# Recognition of ribosomal protein L7ae by a helical minibinder

The target is the 50S ribosomal protein L7ae from a Bacillota bacterium, a member of a family of RNA-binding proteins.

Target sequence: MDKVYSMLGLGIKARSLRPGETACKEAIKKRKCNCVIIAEDASFNTKKKFKNLCDNYDIECLVFGNKYKLGNSIGKGVISSIAVCDYNLGKAIKDLIKYHL

Starting minibinder, 85 residues: SDEVREDVEFIREAIAEGFYAVAIENARLAVKVYVGEGDLRSLRAMRRELRRVLREDGPRYPPELRRALRRRIRRLEREIRRLSR

Structure prediction before any mutation:
């Protein structure tokens, strides 16, 4: 959990993340992301939209954290979704999230 | 710098918890950031600290992890030389 947020902080500095709904949708449709992180406290409609979109493009959708902590980890305000656009970073984040669960 | 210290502590903690791939990815990303910023001071500090980790803690690490850390240090050394010219 703390490690996930730390990896996101490095990811944004390395230009390997696309935060926010619009950037996430674009990254998914272009298949330019490895996975998408959705805040646990995102609205039902937002989570449903991204889960459906990710399924359609065969991209893994991960529900983790909350909007404040996600935003804070990357130096932004409230962020409900983040596309992870680096294969190795995405794999590391998946490992952290799935191990914790 | 403070960022280097934080990155190295994260790497050590991740290794201690058995997250080897996470530790190596953190090292890769941190160096990528420092290279992109042209931050030669942080690159040199990172090299020093990773060498210290390998020297002090490396004997307890699995061989694969030690090799991965050495690869990160060698890449870091190349970037330092390139930026120092």
């Amino acid at each position: 959990m703390d490690k996930v947020y730390s990896m996101l902080g490095l990811g944004i500095k390395a230009r390997s993340l696309r935060p926010g709904e619009t950037a996430c949708k674009e990254a998914i449709k272009k298949r330019k992301c490895n996975c998408v992180i959705i805040a646990e406290d995102a609205s039902f409609n937002t989570k449903k939209k991204f889960k459906n979109l990710c399924d359609n493009y065969d991209i893994e959708c991960l529900v983790f954290g909350n909007k404040y902590k996600l935003g804070n980890s990357i130096g932004k305000g409230v962020i409900s979704s983040i596309a992870v656009c680096d294969y190795n970073l995405g794999k590391a984040i998946k490992d952290l999230i799935k191990y914790h669960l | 710098s403070d960022e280097v210290r934080e990155d190295v502590e994260f790497i050590r903690e991740a290794i201690a918890e058995g997250f080897y791939a996470v530790a190596i990815e953190n090292a890769r990303l941190a160096v990528k950031v420092y290279v992109g910023e042209g931050d030669l001071r942080s690159l040199r500090a990172m090299r020093r600290e990773l060498r210290r980790v390998l020297r002090e803690d490396g004997p307890r690490y699995p061989p694969e992890l030690r090799r991965a850390l050495r690869r990160r240090i060698r890449r870091l050394e190349r970037e330092i030389r390139r930026l120092s010219r």

The site is mostly helical. On the target, Met7, Leu10 and Ala14 join Leu89, Ala92 and Leu96 to form a nonpolar surface, bordered by the charges of Lys3, Lys13 and the loop residue Asp86. The binder meets it with its first two helices and the loop between them.

Each variant is compared with the baseline, the best design up to that point. Every structure here is computed, and every gain or loss is a calculated estimate rather than a measurement.

## F19I + V22F + R28Y

This variant is predicted to bind far more weakly. In the baseline, the binder's loop residue Phe19 rests on target Leu96 and Tyr99, while on helix 2, Val22 meets target Ala92 and Leu96 and Arg28 pairs with target Asp86. The variant cannot be placed reliably. Crowding and a lost salt bridge are plausible causes, but the swaps cannot be judged separately here.

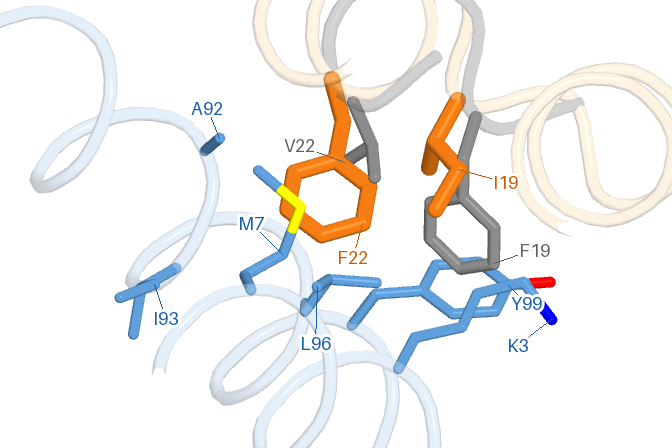
V22F and F19I overlaid on the earlier pose, with old side chains gray, new ones orange and target residues, including Ala92, Leu96 and Tyr99, blue. Each close-up shows one of several predicted models, with close polar atoms joined by dashes; the description keeps to bonds found in a majority of the models.

## E25K

Reversing this charge on helix 2 brings a large predicted loss. Binder Glu25 lies against target Met7, Asn88, Leu89 and Ala92 and hydrogen-bonds to the Leu89 backbone. With target Asp86 nearby, lysine might seem a better match, yet no dependable complex emerges. Its side chain cannot accept a hydrogen bond, which may outweigh any attraction.

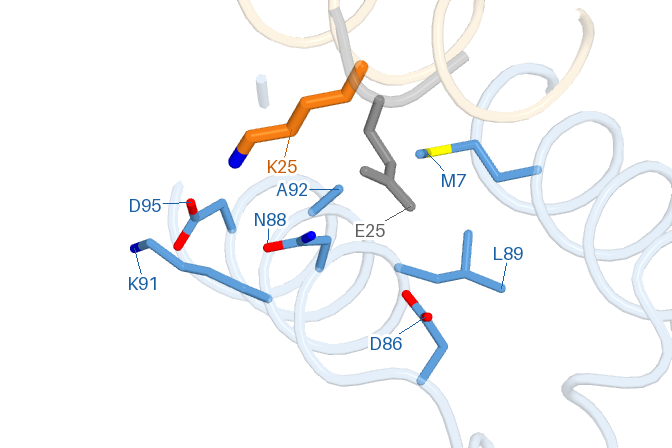
E25K beside target Met7, Asp86, Asn88 and Leu89.

## L29A

The L29A swap is predicted to impair binding severely. Leu29, on binder helix 2, covers target Leu10 and Leu89, bridging two segments of the site. With alanine, the binder's placement becomes uncertain, probably because a methyl group is too short to fill that space.

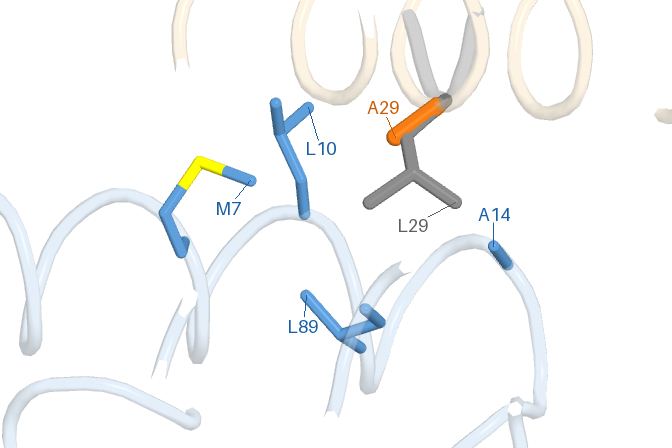
L29A superimposed on the earlier pose, near target Leu10 and Leu89.

## F10W

With tryptophan at this helix 1 position, the design is predicted to bind more weakly. Binder Phe10 sits against target Lys3, Ser6 and Met7. The larger ring keeps those partners and also reaches target Met1, so the contacts alone do not explain the loss.

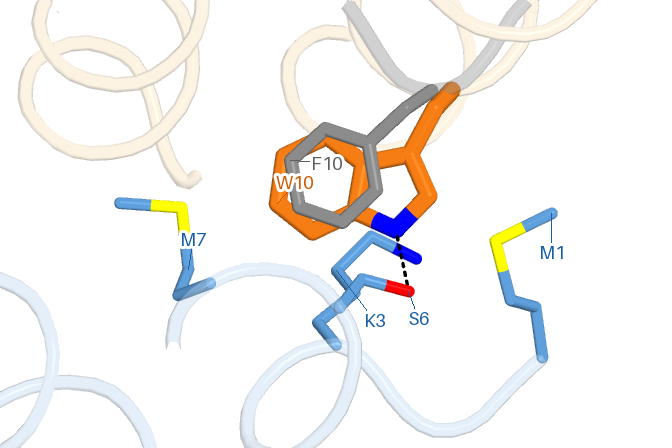
F10W with target Met1, Lys3, Ser6 and Met7.

## F19M

Methionine in the binder's loop is predicted to improve binding. Met19 retains the ring's contacts with target Leu96 and Tyr99 and adds Asp95, although binder Asn26 loses touch with target Met7. A flexible nonpolar chain may follow this edge of the site better than a rigid ring. F19M enters the baseline.

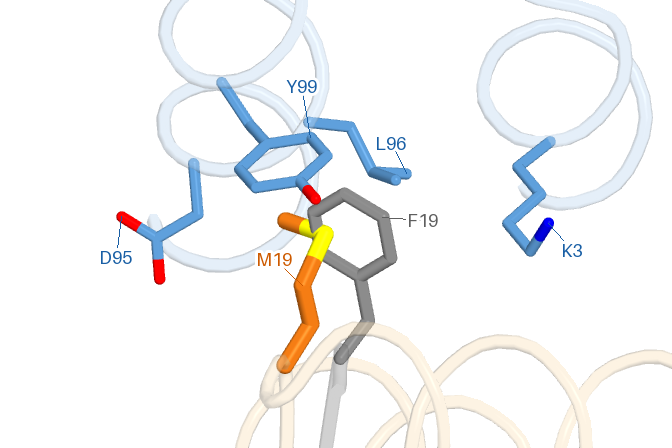
F19M alongside target Asp95, Leu96 and Tyr99.

## E17F

A large predicted loss follows the E17F swap. Glu17, on binder helix 1, forms a salt bridge with target Lys3 and leans on target Tyr99. Phenylalanine could in principle stack with the tyrosine, but it cannot pair with the lysine's charge as a carboxylate does. The variant has no trustworthy bound arrangement, suggesting that the ion pair matters.

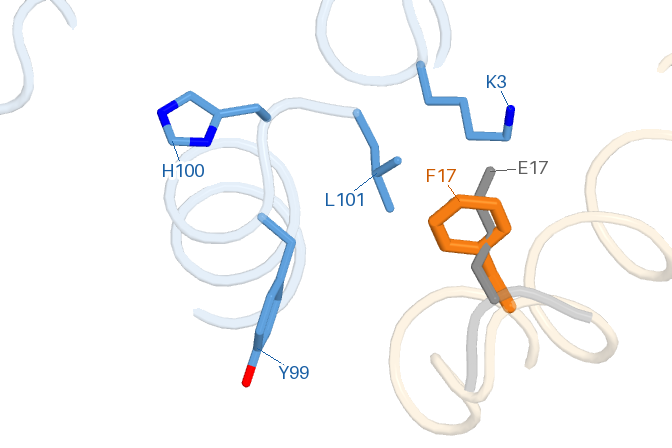
E17F near target Lys3 and Tyr99.

## E25Q

The neutral amide is predicted to impair binding. Binder Gln25 still touches target Asn88 and Ala92 and escapes the like charge of Asp86, but it gives up Met7, Leu89 and the backbone hydrogen bond. Together with E25K, this suggests that the carboxylate's strength as a hydrogen-bond acceptor is worth the nearby repulsion.

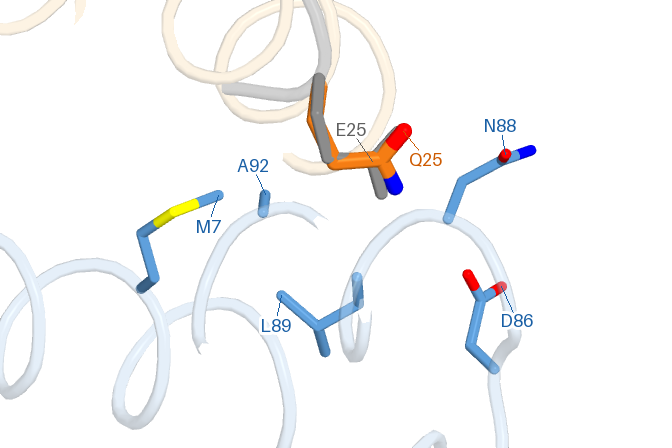
E25Q among target Met7, Asp86, Asn88, Leu89 and Ala92.

## V22F

Made alone, V22F is predicted to bind much more weakly. Binder Val22 fits against target Ala92 and Leu96, where there is probably too little room for a ring, and the model no longer settles on a convincing complex. This swap could account for the loss in the earlier triple variant, though that does not show its companions to be harmless.

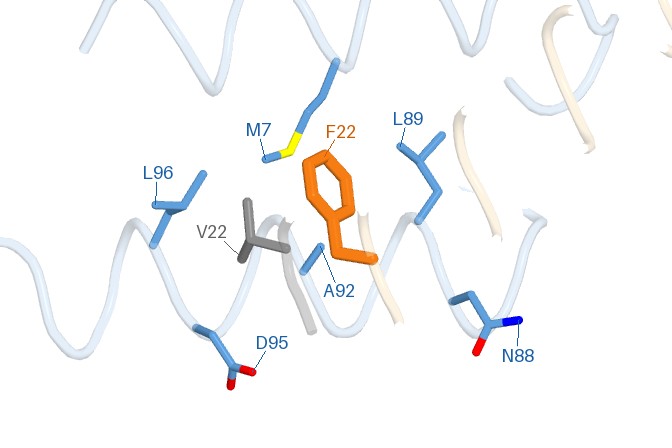
V22F facing target Met7, Ala92 and Leu96.

## E17Q + M19F + R72Q

Together these swaps give a large predicted loss. On the binder, Gln17 removes the charge that pairs with target Lys3, Phe19 undoes the earlier gain, and Gln72 replaces a helix 4 arginine with no lasting target contact. The new interface is too uncertain to read. Losing the salt bridge is a likely contributor, as with E17F, but it is not isolated.

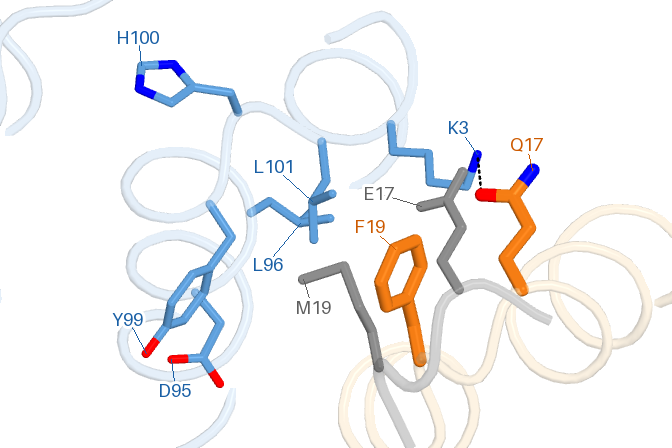
M19F and E17Q with target Lys3, Asp95, Leu96 and Tyr99.

## L29I

The isoleucine variant is predicted to bind more tightly. Binder residue 29 stays on target Leu10 and exchanges Leu89 for Ala14. Isoleucine preserves the nonpolar volume that alanine lacks while branching closer to the backbone, a shape that apparently suits this surface. L29I joins F19M in the baseline.

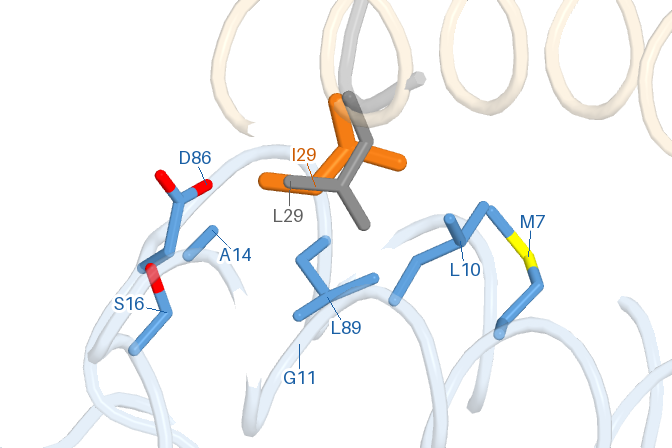
L29I amid target Leu10, Ala14 and Leu89.

## A14M + V31I + V33I

Enlarging these three binder residues is predicted to impair binding greatly. On helix 1, Met14 rests against target Lys3, which alanine only grazes. On helix 2, residue 31 stays clear of the target, and Ile33 keeps valine's contacts with target Leu10, Lys13 and Ala14.

The losses lie elsewhere: binder Glu17 parts from target Lys3, and binder Ile29 and Lys32 leave target Ala14. Added bulk may be holding the surfaces apart.

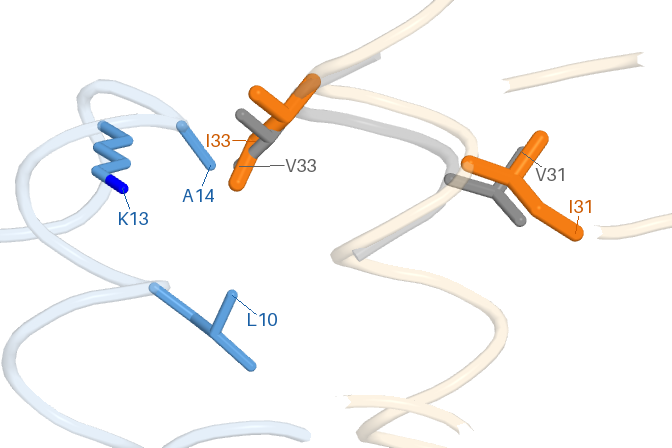
V33I and V31I with target Leu10, Lys13 and Ala14.

## V33I

By itself, V33I still produces a large predicted loss. Binder residue 33 has the same partners as before, but binder Ile29 and Lys32 again lose target Ala14. One extra carbon is thus enough to disturb its neighbours in the model, presumably because valine already fills the available space.

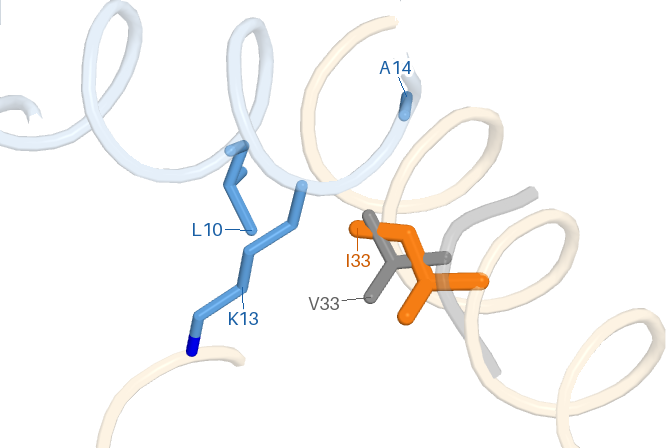
V33I against target Leu10, Lys13 and Ala14.

## E25Y

The tyrosine variant is predicted to bind far more weakly. Binder Glu25 is tucked against target Met7, Asn88 and Ala92, and replacing it leaves no credible docking geometry. The ring may be too bulky, and like lysine and glutamine it lacks the carboxylate this position appears to prefer.

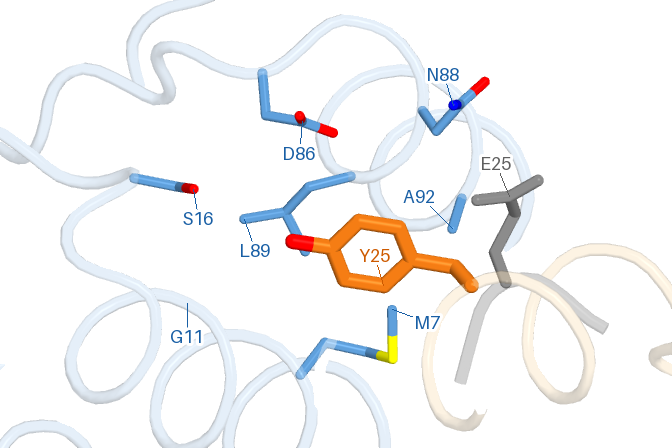
E25Y near target Met7, Asp86, Asn88 and Ala92.

## F10I + E13K + A14S

These helix 1 swaps bring a large predicted gain. Binder Ile10 lies on target Leu10, whereas phenylalanine covers target Lys3, Ser6 and Met7. Binder residue 13 gives up its salt bridge to target Lys3 and, as lysine, just brushes target Asp2. Binder Ser14 loses alanine's marginal contact with target Lys3.

The wider interface shifts too. Binder Asp7 now touches target Leu10 and forms a salt bridge with target Lys13, binder Val22 trades target Ala92 for Met7, and binder Met19 leaves target Leu96 and Tyr99. A smaller residue 10 may let the helix settle differently, consistent with the loss for tryptophan, but no single swap can be credited. All three pass into the baseline.

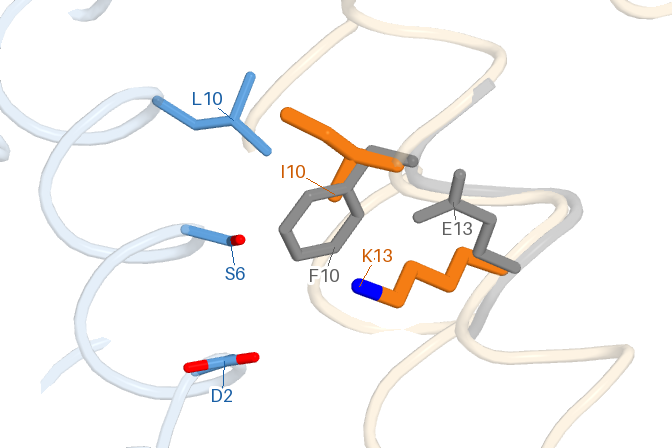
F10I and E13K near target Asp2, Ser6 and Leu10, with the old binder overlaid on the new pose.

## E17M

This swap is predicted to impair binding sharply. Binder Glu17 still pairs with target Lys3 in the shifted interface, and with methionine the binding mode is unresolved. Since methionine offers similar reach without a charge, the salt bridge is again the likely missing piece.

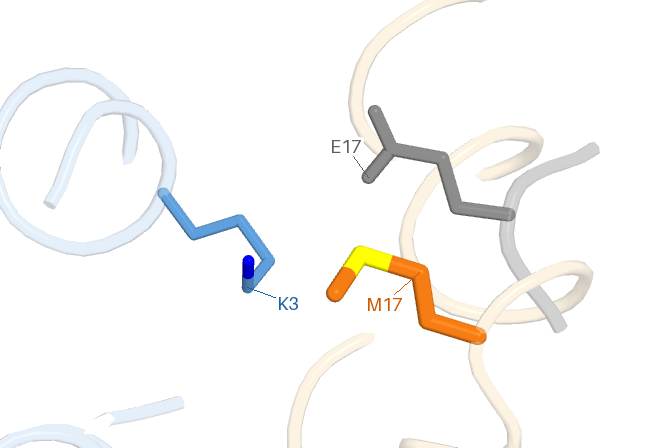
E17M next to target Lys3.

## E17D + R28K + I29V

The combined variant is predicted to bind much more weakly. In the baseline, binder Glu17 pairs with target Lys3, binder Arg28 engages target Asp86 and Asn88, and binder Ile29 spans target Leu10, Ala14 and Leu89. Each swap preserves charge or nonpolar character but shortens the side chain. Reach may therefore matter, although without a reliable complex or separate swaps the cause stays open.

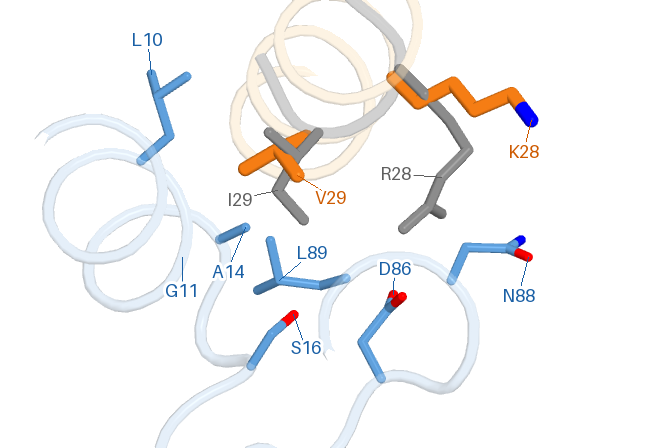
I29V and R28K mapped onto the earlier pose, with target Leu10, Ala14, Asp86, Asn88 and Leu89.

## The resulting design and the target's preferences

The best design carries F10I + E13K + A14S + F19M + L29I and is predicted to bind far more tightly than the starting design, with a confidently modelled interface.

Its sequence: SDEVREDVEIIRKSIAEGMYAVAIENARIAVKVYVGEGDLRSLRAMRRELRRVLREDGPRYPPELRRALRRRIRRLEREIRRLSR

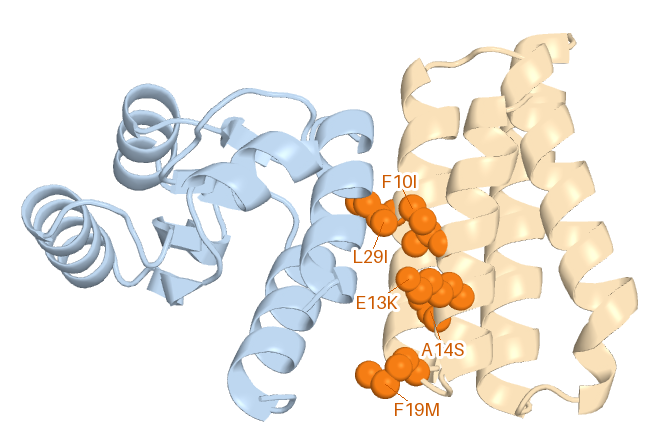
The whole complex, with the target pale blue, the binder pale orange and side chains changed from the start as orange spheres.

The predictions favor a closely fitted aliphatic centre. Binder Ile10 and Ile29 cover target Leu10, binder Val22 meets target Met7 and Leu96, and binder Val33 sits against target Lys13 and Ala14. Isoleucine is the best residue tried at binder position 29, while its support at position 10 comes only in company with E13K and A14S. Methionine is preferred to phenylalanine in the binder's loop, although that comparison precedes its move onto target Lys3.

Around this centre, the predictions favor charged side chains with enough reach. Binder Glu17 pairs with target Lys3, binder Glu3 and Asp7 with target Lys13, and binder Arg28 and Lys32 with target Asp86. Binder Glu25 hydrogen-bonds to the backbone of target Leu89 and outperforms every replacement tried, despite the like charge nearby.

On the binder, the predictions argue against removing the carboxylate at 17 or 25, cutting 29 back to alanine, and adding bulk with tryptophan at 10, phenylalanine at 22 or even isoleucine at 33.